Side-chain substitutions in a minibinder against a bacterial DUF433 domain-containing protein

The site on this bacterial DUF433 domain-containing protein mixes aromatic and aliphatic side chains with acidic and basic ones, so a binder has to cover nonpolar surface while accommodating the charges beside it. All structures and binding effects described here were predicted by computation, and none was measured.

Target sequence: MKTSVKSVRINDATARDIEQLRRGRRATFSSLASELIAEAAKMRRCPGVVFADGPSGRRARIEGTGIEVWEVIASYLALGKDEKRLKKAYAWLSDRQLLAALGYYRAYPKEMEDLVDANRDMDENIVRERLPFVRRSPR

Starting binder sequence: SRFEKAKEKLLKKLKATTDVEEQKEFAAEFFEDVEEAEEDAAEGDPEEAVTEEDVGGVVGEAEQYMSPEAQYFLRMLYPVWLAQ

The 84-residue binder initially met the target through its second, third and fourth helices. Each variant was built from, and compared with, the best design so far.

1. The Y78D variant was predicted to bind more weakly than the starting design. In the binder's fourth helix, Tyr78 had rested against target Ala89 and Tyr90 and hydrogen-bonded to the Ala89 backbone. The aspartate variant could not be placed reliably on the target; a short, charged side chain probably suited this largely nonpolar patch poorly.

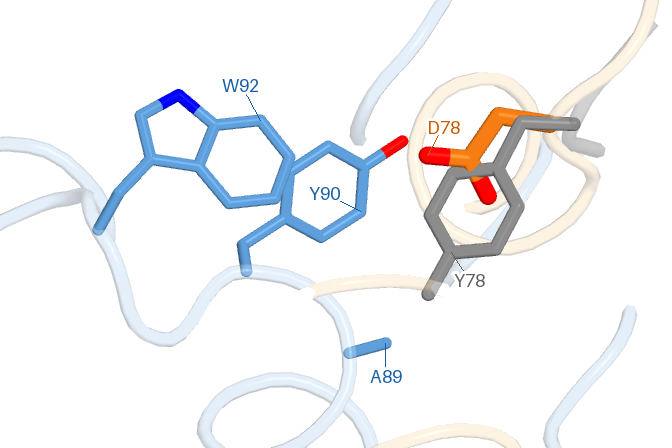
Y78D laid onto the earlier pose, with the old side chain in gray, the new one in orange, and target Ala89, Tyr90 and Trp92 in blue. Throughout, dashed lines are the polar contacts of just the one model drawn; only those that persist from model to model count as bonds in the text.

2. The F31H substitution compromised predicted affinity. Phe31, in the binder's second helix, had lain against target Phe133. Histidine may have been too polar a partner for that ring, although the variant's position on the target was too uncertain to tell.

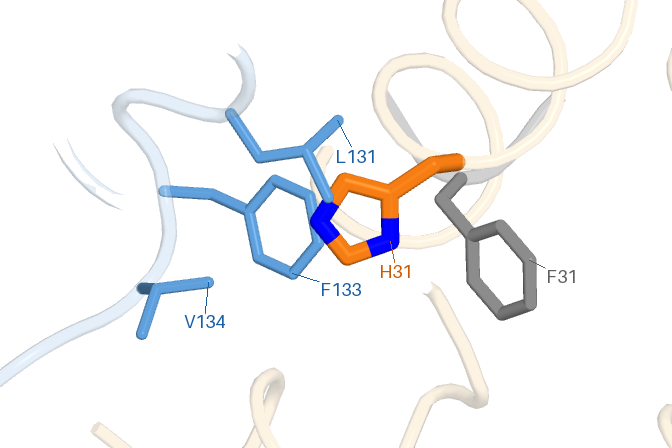
F31H laid onto the earlier pose, with target Leu131, Phe133 and Val134.

3. Under Y78F, the modelled interaction was strongly favoured. Phenylalanine kept the contacts with target Ala89 and Tyr90 but gave up the hydrogen bond, suggesting that the patch preferred a wholly nonpolar ring. Elsewhere, binder Val80 reached target Asp123, while Glu35, Leu77 and Gln84 lost contacts with target Leu131 or Phe133. Y78F was carried forward.

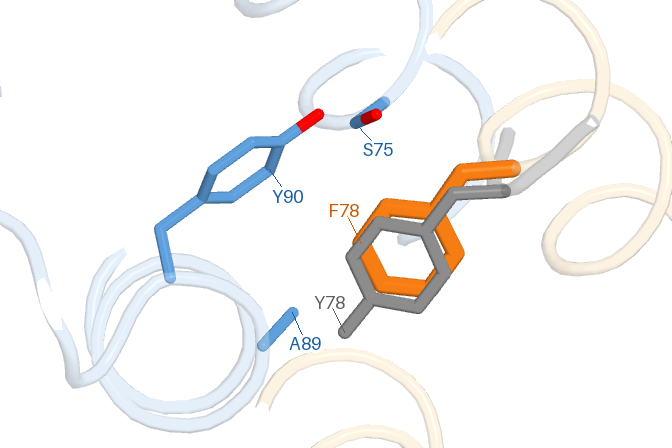
Y78F with target Ser75, Ala89 and Tyr90.

4. E52K was predicted to impair binding severely. Glu52, in the binder's third helix, had formed a salt bridge with target Arg85 and touched Ala89. No dependable binding geometry emerged with lysine, which presumably replaced the attraction to Arg85 with repulsion.

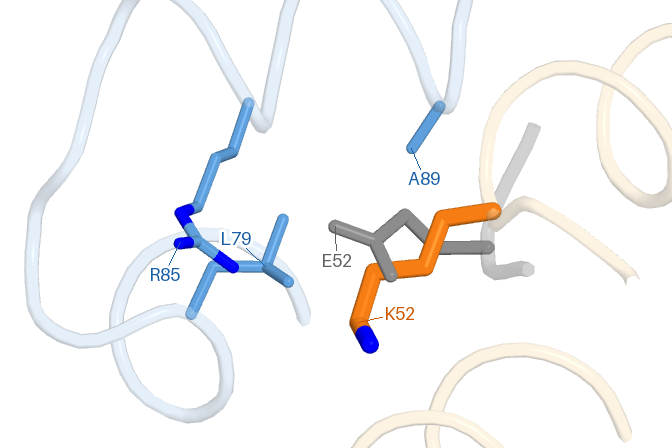
E52K with target Leu79, Arg85 and Ala89.

5. The E25D variant was expected to bind on par with the best design so far. Glu25, in the binder's second helix, had no persistent partner, whereas aspartate formed a salt bridge with target Arg130. Binder Lys24 and Ala28 also met target Arg130 and Leu131, respectively. These additions brought no evident benefit, and the substitution was not kept.

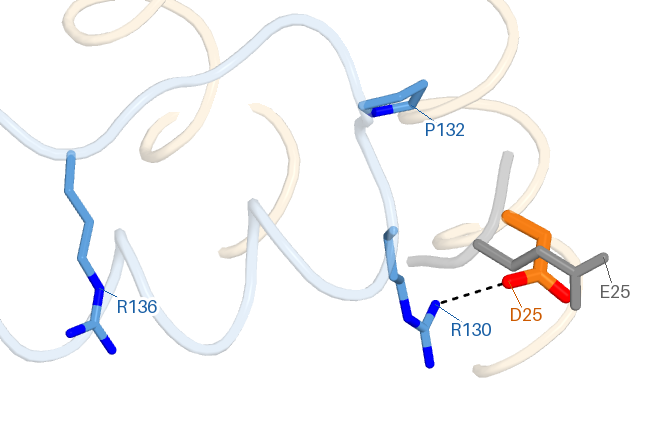
E25D with target Arg130, Pro132 and Arg136.

6. The E53G substitution spared predicted affinity. Glu53, in the binder's third helix, had leaned on target Lys88; glycine only grazed Lys88 and Ala89. Binder Ala28 and Met76 gained contacts, and Tyr72 lost a hydrogen bond to target Arg59. The glutamate appeared dispensable, but glycine was not adopted.

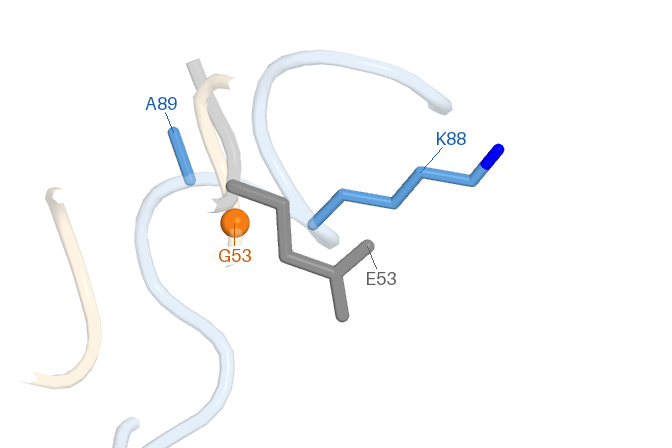
E53G with target Lys88 and Ala89.

7. Under G60I, the modelled interaction was essentially unaffected. Isoleucine, in the binder's third helix, settled against target Trp92, which glycine had hardly reached, but neighbouring Val59 lost its own contact with that ring. One nonpolar contact may simply have replaced another. Binder Tyr72 also gained contacts with target Ser56, Glu68 and Trp70. G60I was not retained.

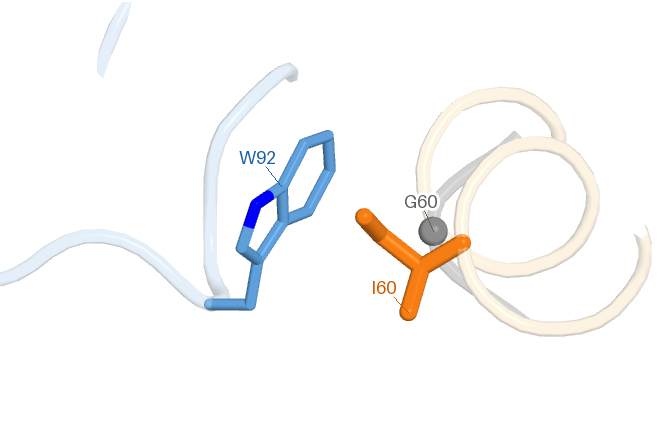
G60I with target Trp92.

8. V80L was predicted to improve binding greatly. In the binder's fourth helix, Val80 had touched target Asp123; the longer leucine reached Arg120, Phe133 and Val134, plausibly burying more nonpolar surface. Binder Glu25 also formed a salt bridge with target Arg130, Glu35 regained target Phe133, and the Met76 backbone hydrogen-bonded to target Asn119. V80L joined Y78F in the best design so far.

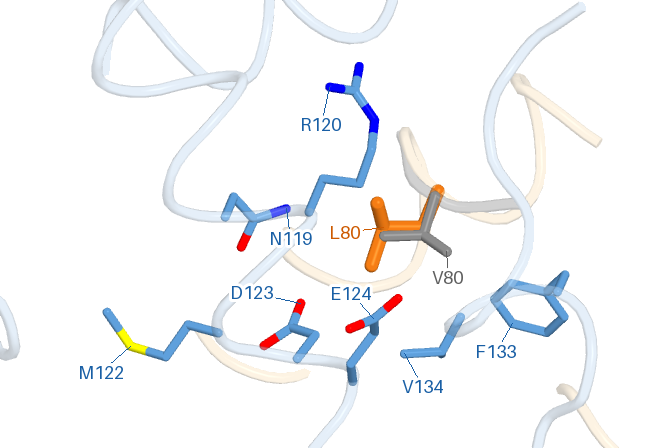
V80L with target Asn119, Arg120, Met122, Asp123, Glu124, Phe133 and Val134.

9. The E32K variant was expected to bind more weakly than the best design so far. Glu32, in the binder's second helix, had paired with the charge of target Arg130 and touched Leu131, while lysine merely brushed Phe133. The binder's Glu25 salt bridge and Met76 hydrogen bond also disappeared. A positive charge was probably unwelcome near this arginine.

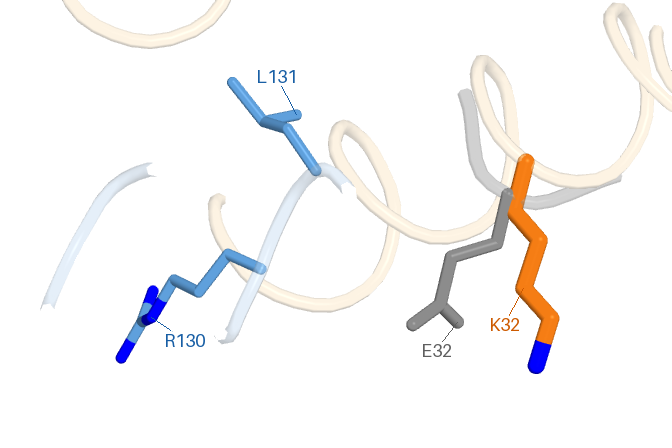
E32K with target Arg130 and Leu131.

10. The E52H substitution lowered predicted affinity. Histidine lay against target Leu79 but kept neither the salt bridge to Arg85 nor the contact with Ala89. A mostly neutral ring apparently could not stand in for the carboxylate.

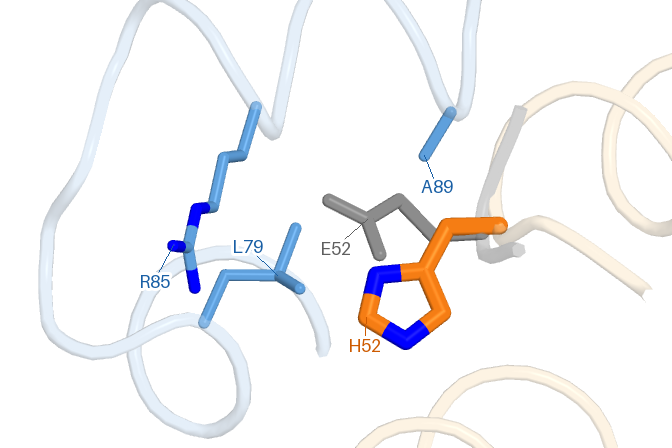
E52H with target Leu79, Arg85 and Ala89.

11. Under R75Q, the modelled interaction was strongly disfavoured. Arg75, in the binder's fourth helix, had formed a salt bridge with target Glu71, hydrogen-bonded to the Gly66 backbone and lain along Ile67. Glutamine only remained in touch with Glu71, presumably lacking both the charge and the reach required. Binder Glu52, Met76 and Pro79 also lost contacts, although Tyr72 gained a hydrogen bond to target Ser56.

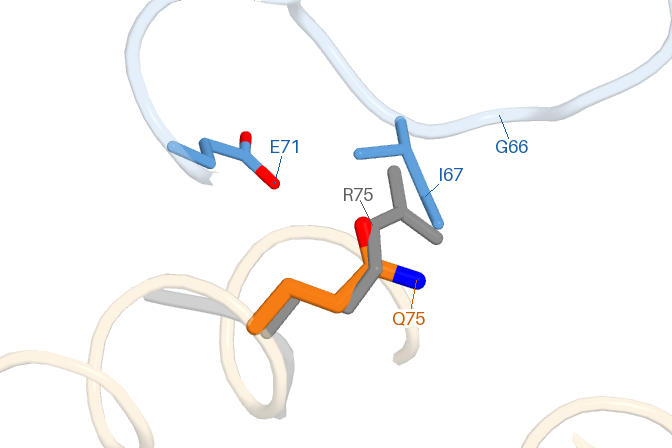
R75Q with target Gly66, Ile67 and Glu71.

12. F78H was predicted to impair binding severely. Histidine still met target Tyr90 but no longer Ala89, and binder Met76 lost its hydrogen bond to target Asn119. Together with the tyrosine and aspartate results, this suggested that the position needed a hydrophobic ring, and that aromaticity alone was insufficient.

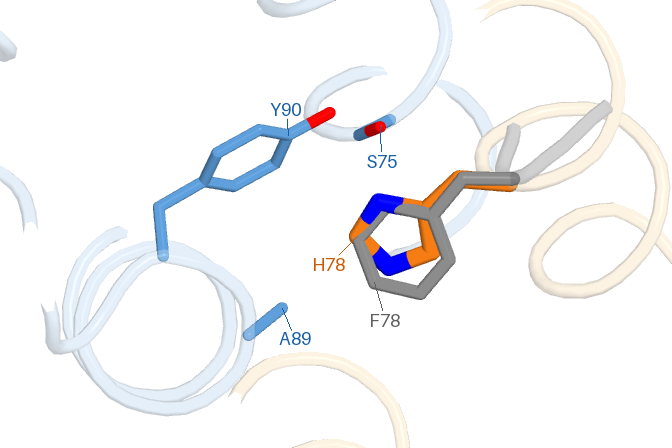
F78H with target Ser75, Ala89 and Tyr90.

13. The Y72N variant was expected to bind far more weakly than the best design so far. Tyr72, in the binder's fourth helix, had spanned target Pro55, Glu68 and Trp70 and hydrogen-bonded to Arg59. Asparagine offered just a hydrogen bond to target Ser56, probably too little to replace the broad ring. Binder Glu69 moved against target Pro55, while Glu52 and Pro79 lost contacts.

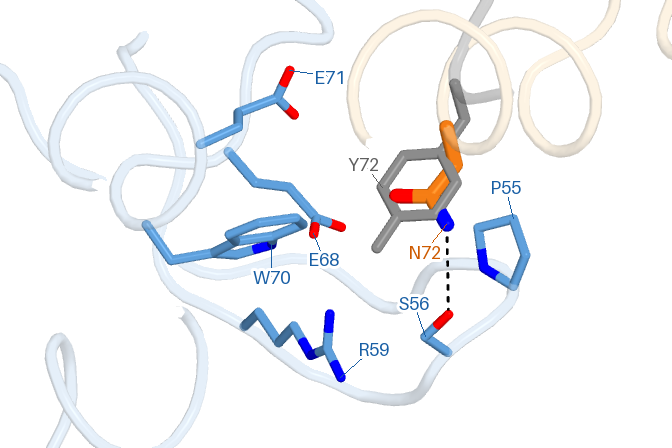
Y72N with target Pro55, Ser56, Arg59, Glu68, Trp70 and Glu71.

14. The E52T substitution sharply reduced predicted affinity. The short, neutral threonine lost the salt bridge to target Arg85 and only skimmed Leu79 and Ala89. As with lysine and histidine, the missing negative charge was the likeliest cause.

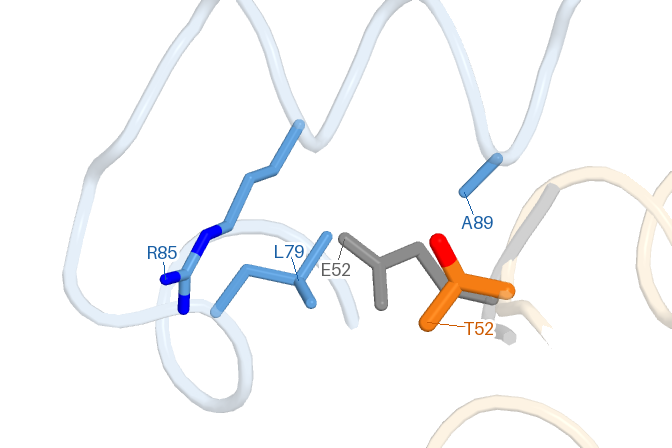
E52T with target Leu79, Arg85 and Ala89.

15. Under P79I, the modelled interaction was favoured. Pro79, in the binder's fourth helix, had touched target Ala74 and Ser75; isoleucine engaged Trp70, Glu71 and Ala74, and the binder shifted on the target. Binder Met76 gained contact with target Glu71, and Leu80 with target Val127, while the Glu25 salt bridge and the Tyr72 and Met76 hydrogen bonds were lost. Better nonpolar packing may have outweighed those losses, and replacing proline also restored a backbone amide hydrogen to the helix. P79I was carried forward.

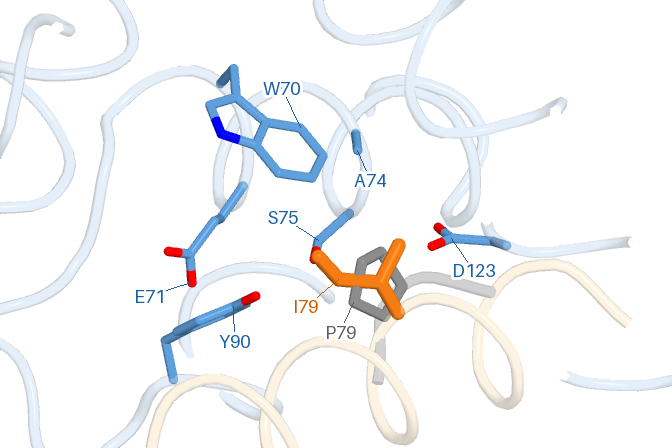
P79I with target Trp70, Glu71, Ala74, Ser75, Tyr90 and Asp123.

16. L80V made no appreciable difference to predicted binding. Leucine now lay against target Asp123 and Val127; valine met Phe133 instead, and binder Leu77 regained target Leu131. The earlier advantage of leucine thus seemed to depend on context, perhaps fading with the shift that accompanied P79I. Leu80 was retained.

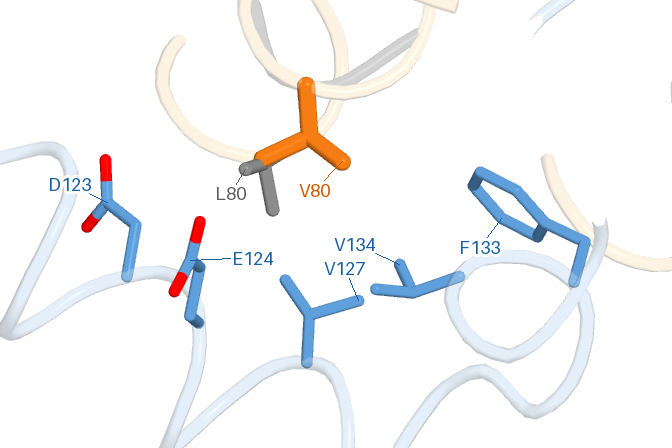
L80V with target Asp123, Glu124, Val127, Phe133 and Val134.

17. The E25D variant, now built on the design containing Ile79, was expected to bind about as well as that design. Aspartate again formed a salt bridge with target Arg130 where glutamate had no steady partner. Binder Lys24 also came against that arginine, and their like charges may have offset any gain. E25D was not kept.

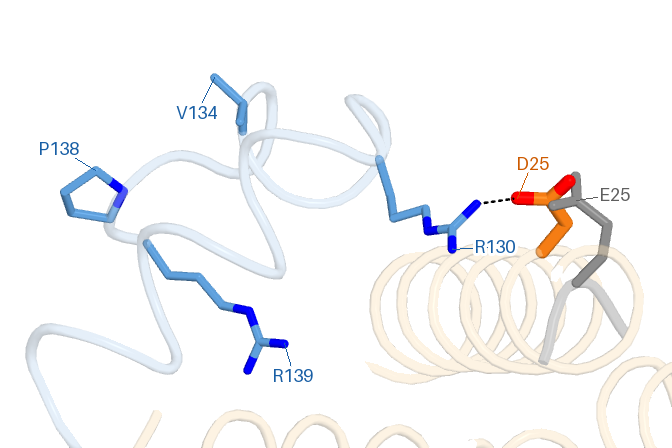
E25D with target Arg130, Val134, Pro138 and Arg139.

18. The E25W substitution left predicted affinity about the same. Unlike the unengaged glutamate, tryptophan rested on target Leu131 and Phe133. Binder Ala28 and Phe73 also reached target Leu131, while Lys24 again approached the like charge of target Arg130. The contacts did not establish why the added packing brought no gain, and Glu25 remained.

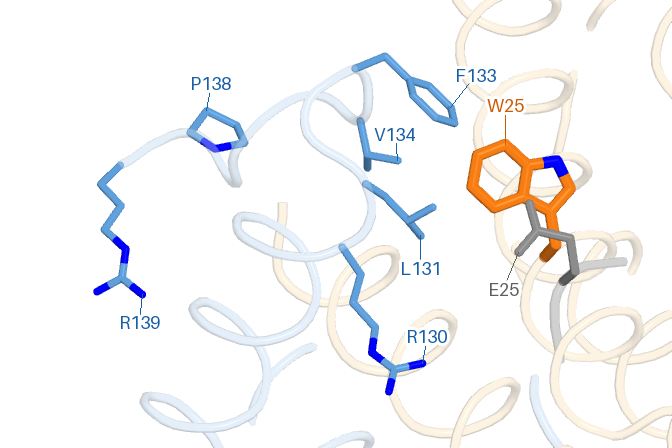
E25W with target Arg130, Leu131, Phe133, Val134, Pro138 and Arg139.

The best design overall carried Y78F/P79I/V80L. It was predicted to bind far better than the starting design, and its interface was modelled with confidence.

Final binder sequence: SRFEKAKEKLLKKLKATTDVEEQKEFAAEFFEDVEEAEEDAAEGDPEEAVTEEDVGGVVGEAEQYMSPEAQYFLRMLFILWLAQ

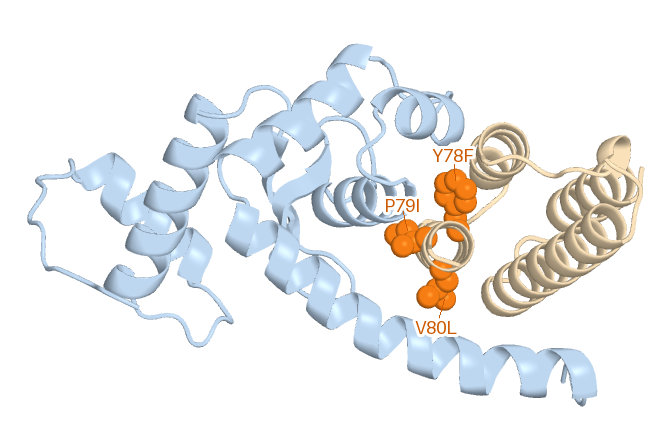
The final complex, with the target in pale blue, the binder in pale orange and side chains that differ from the start as orange spheres.

The predictions favoured an interface centred on the binder's fourth helix: a nonpolar phenylalanine at position 78 against target Ala89 and Tyr90, isoleucine at 79 against target Trp70 and Ala74, and the broad tyrosine ring at 72 against target Pro55. Position 80 suited an aliphatic residue, with leucine preferred before Ile79 was introduced and valine comparable afterwards. Phe31 was also preferred to histidine in the starting design.

Around this core, the predictions favoured complementary charges: binder Arg75 against target Glu71, binder Glu52 against target Arg85, and binder Glu32 near target Arg130 or, in the final model, Arg135. They argued against removing or reversing these charges and against replacing the aromatic residues with smaller polar ones. Positions 25, 53 and 60 tolerated the substitutions tried, and extra contacts there gave no predicted advantage.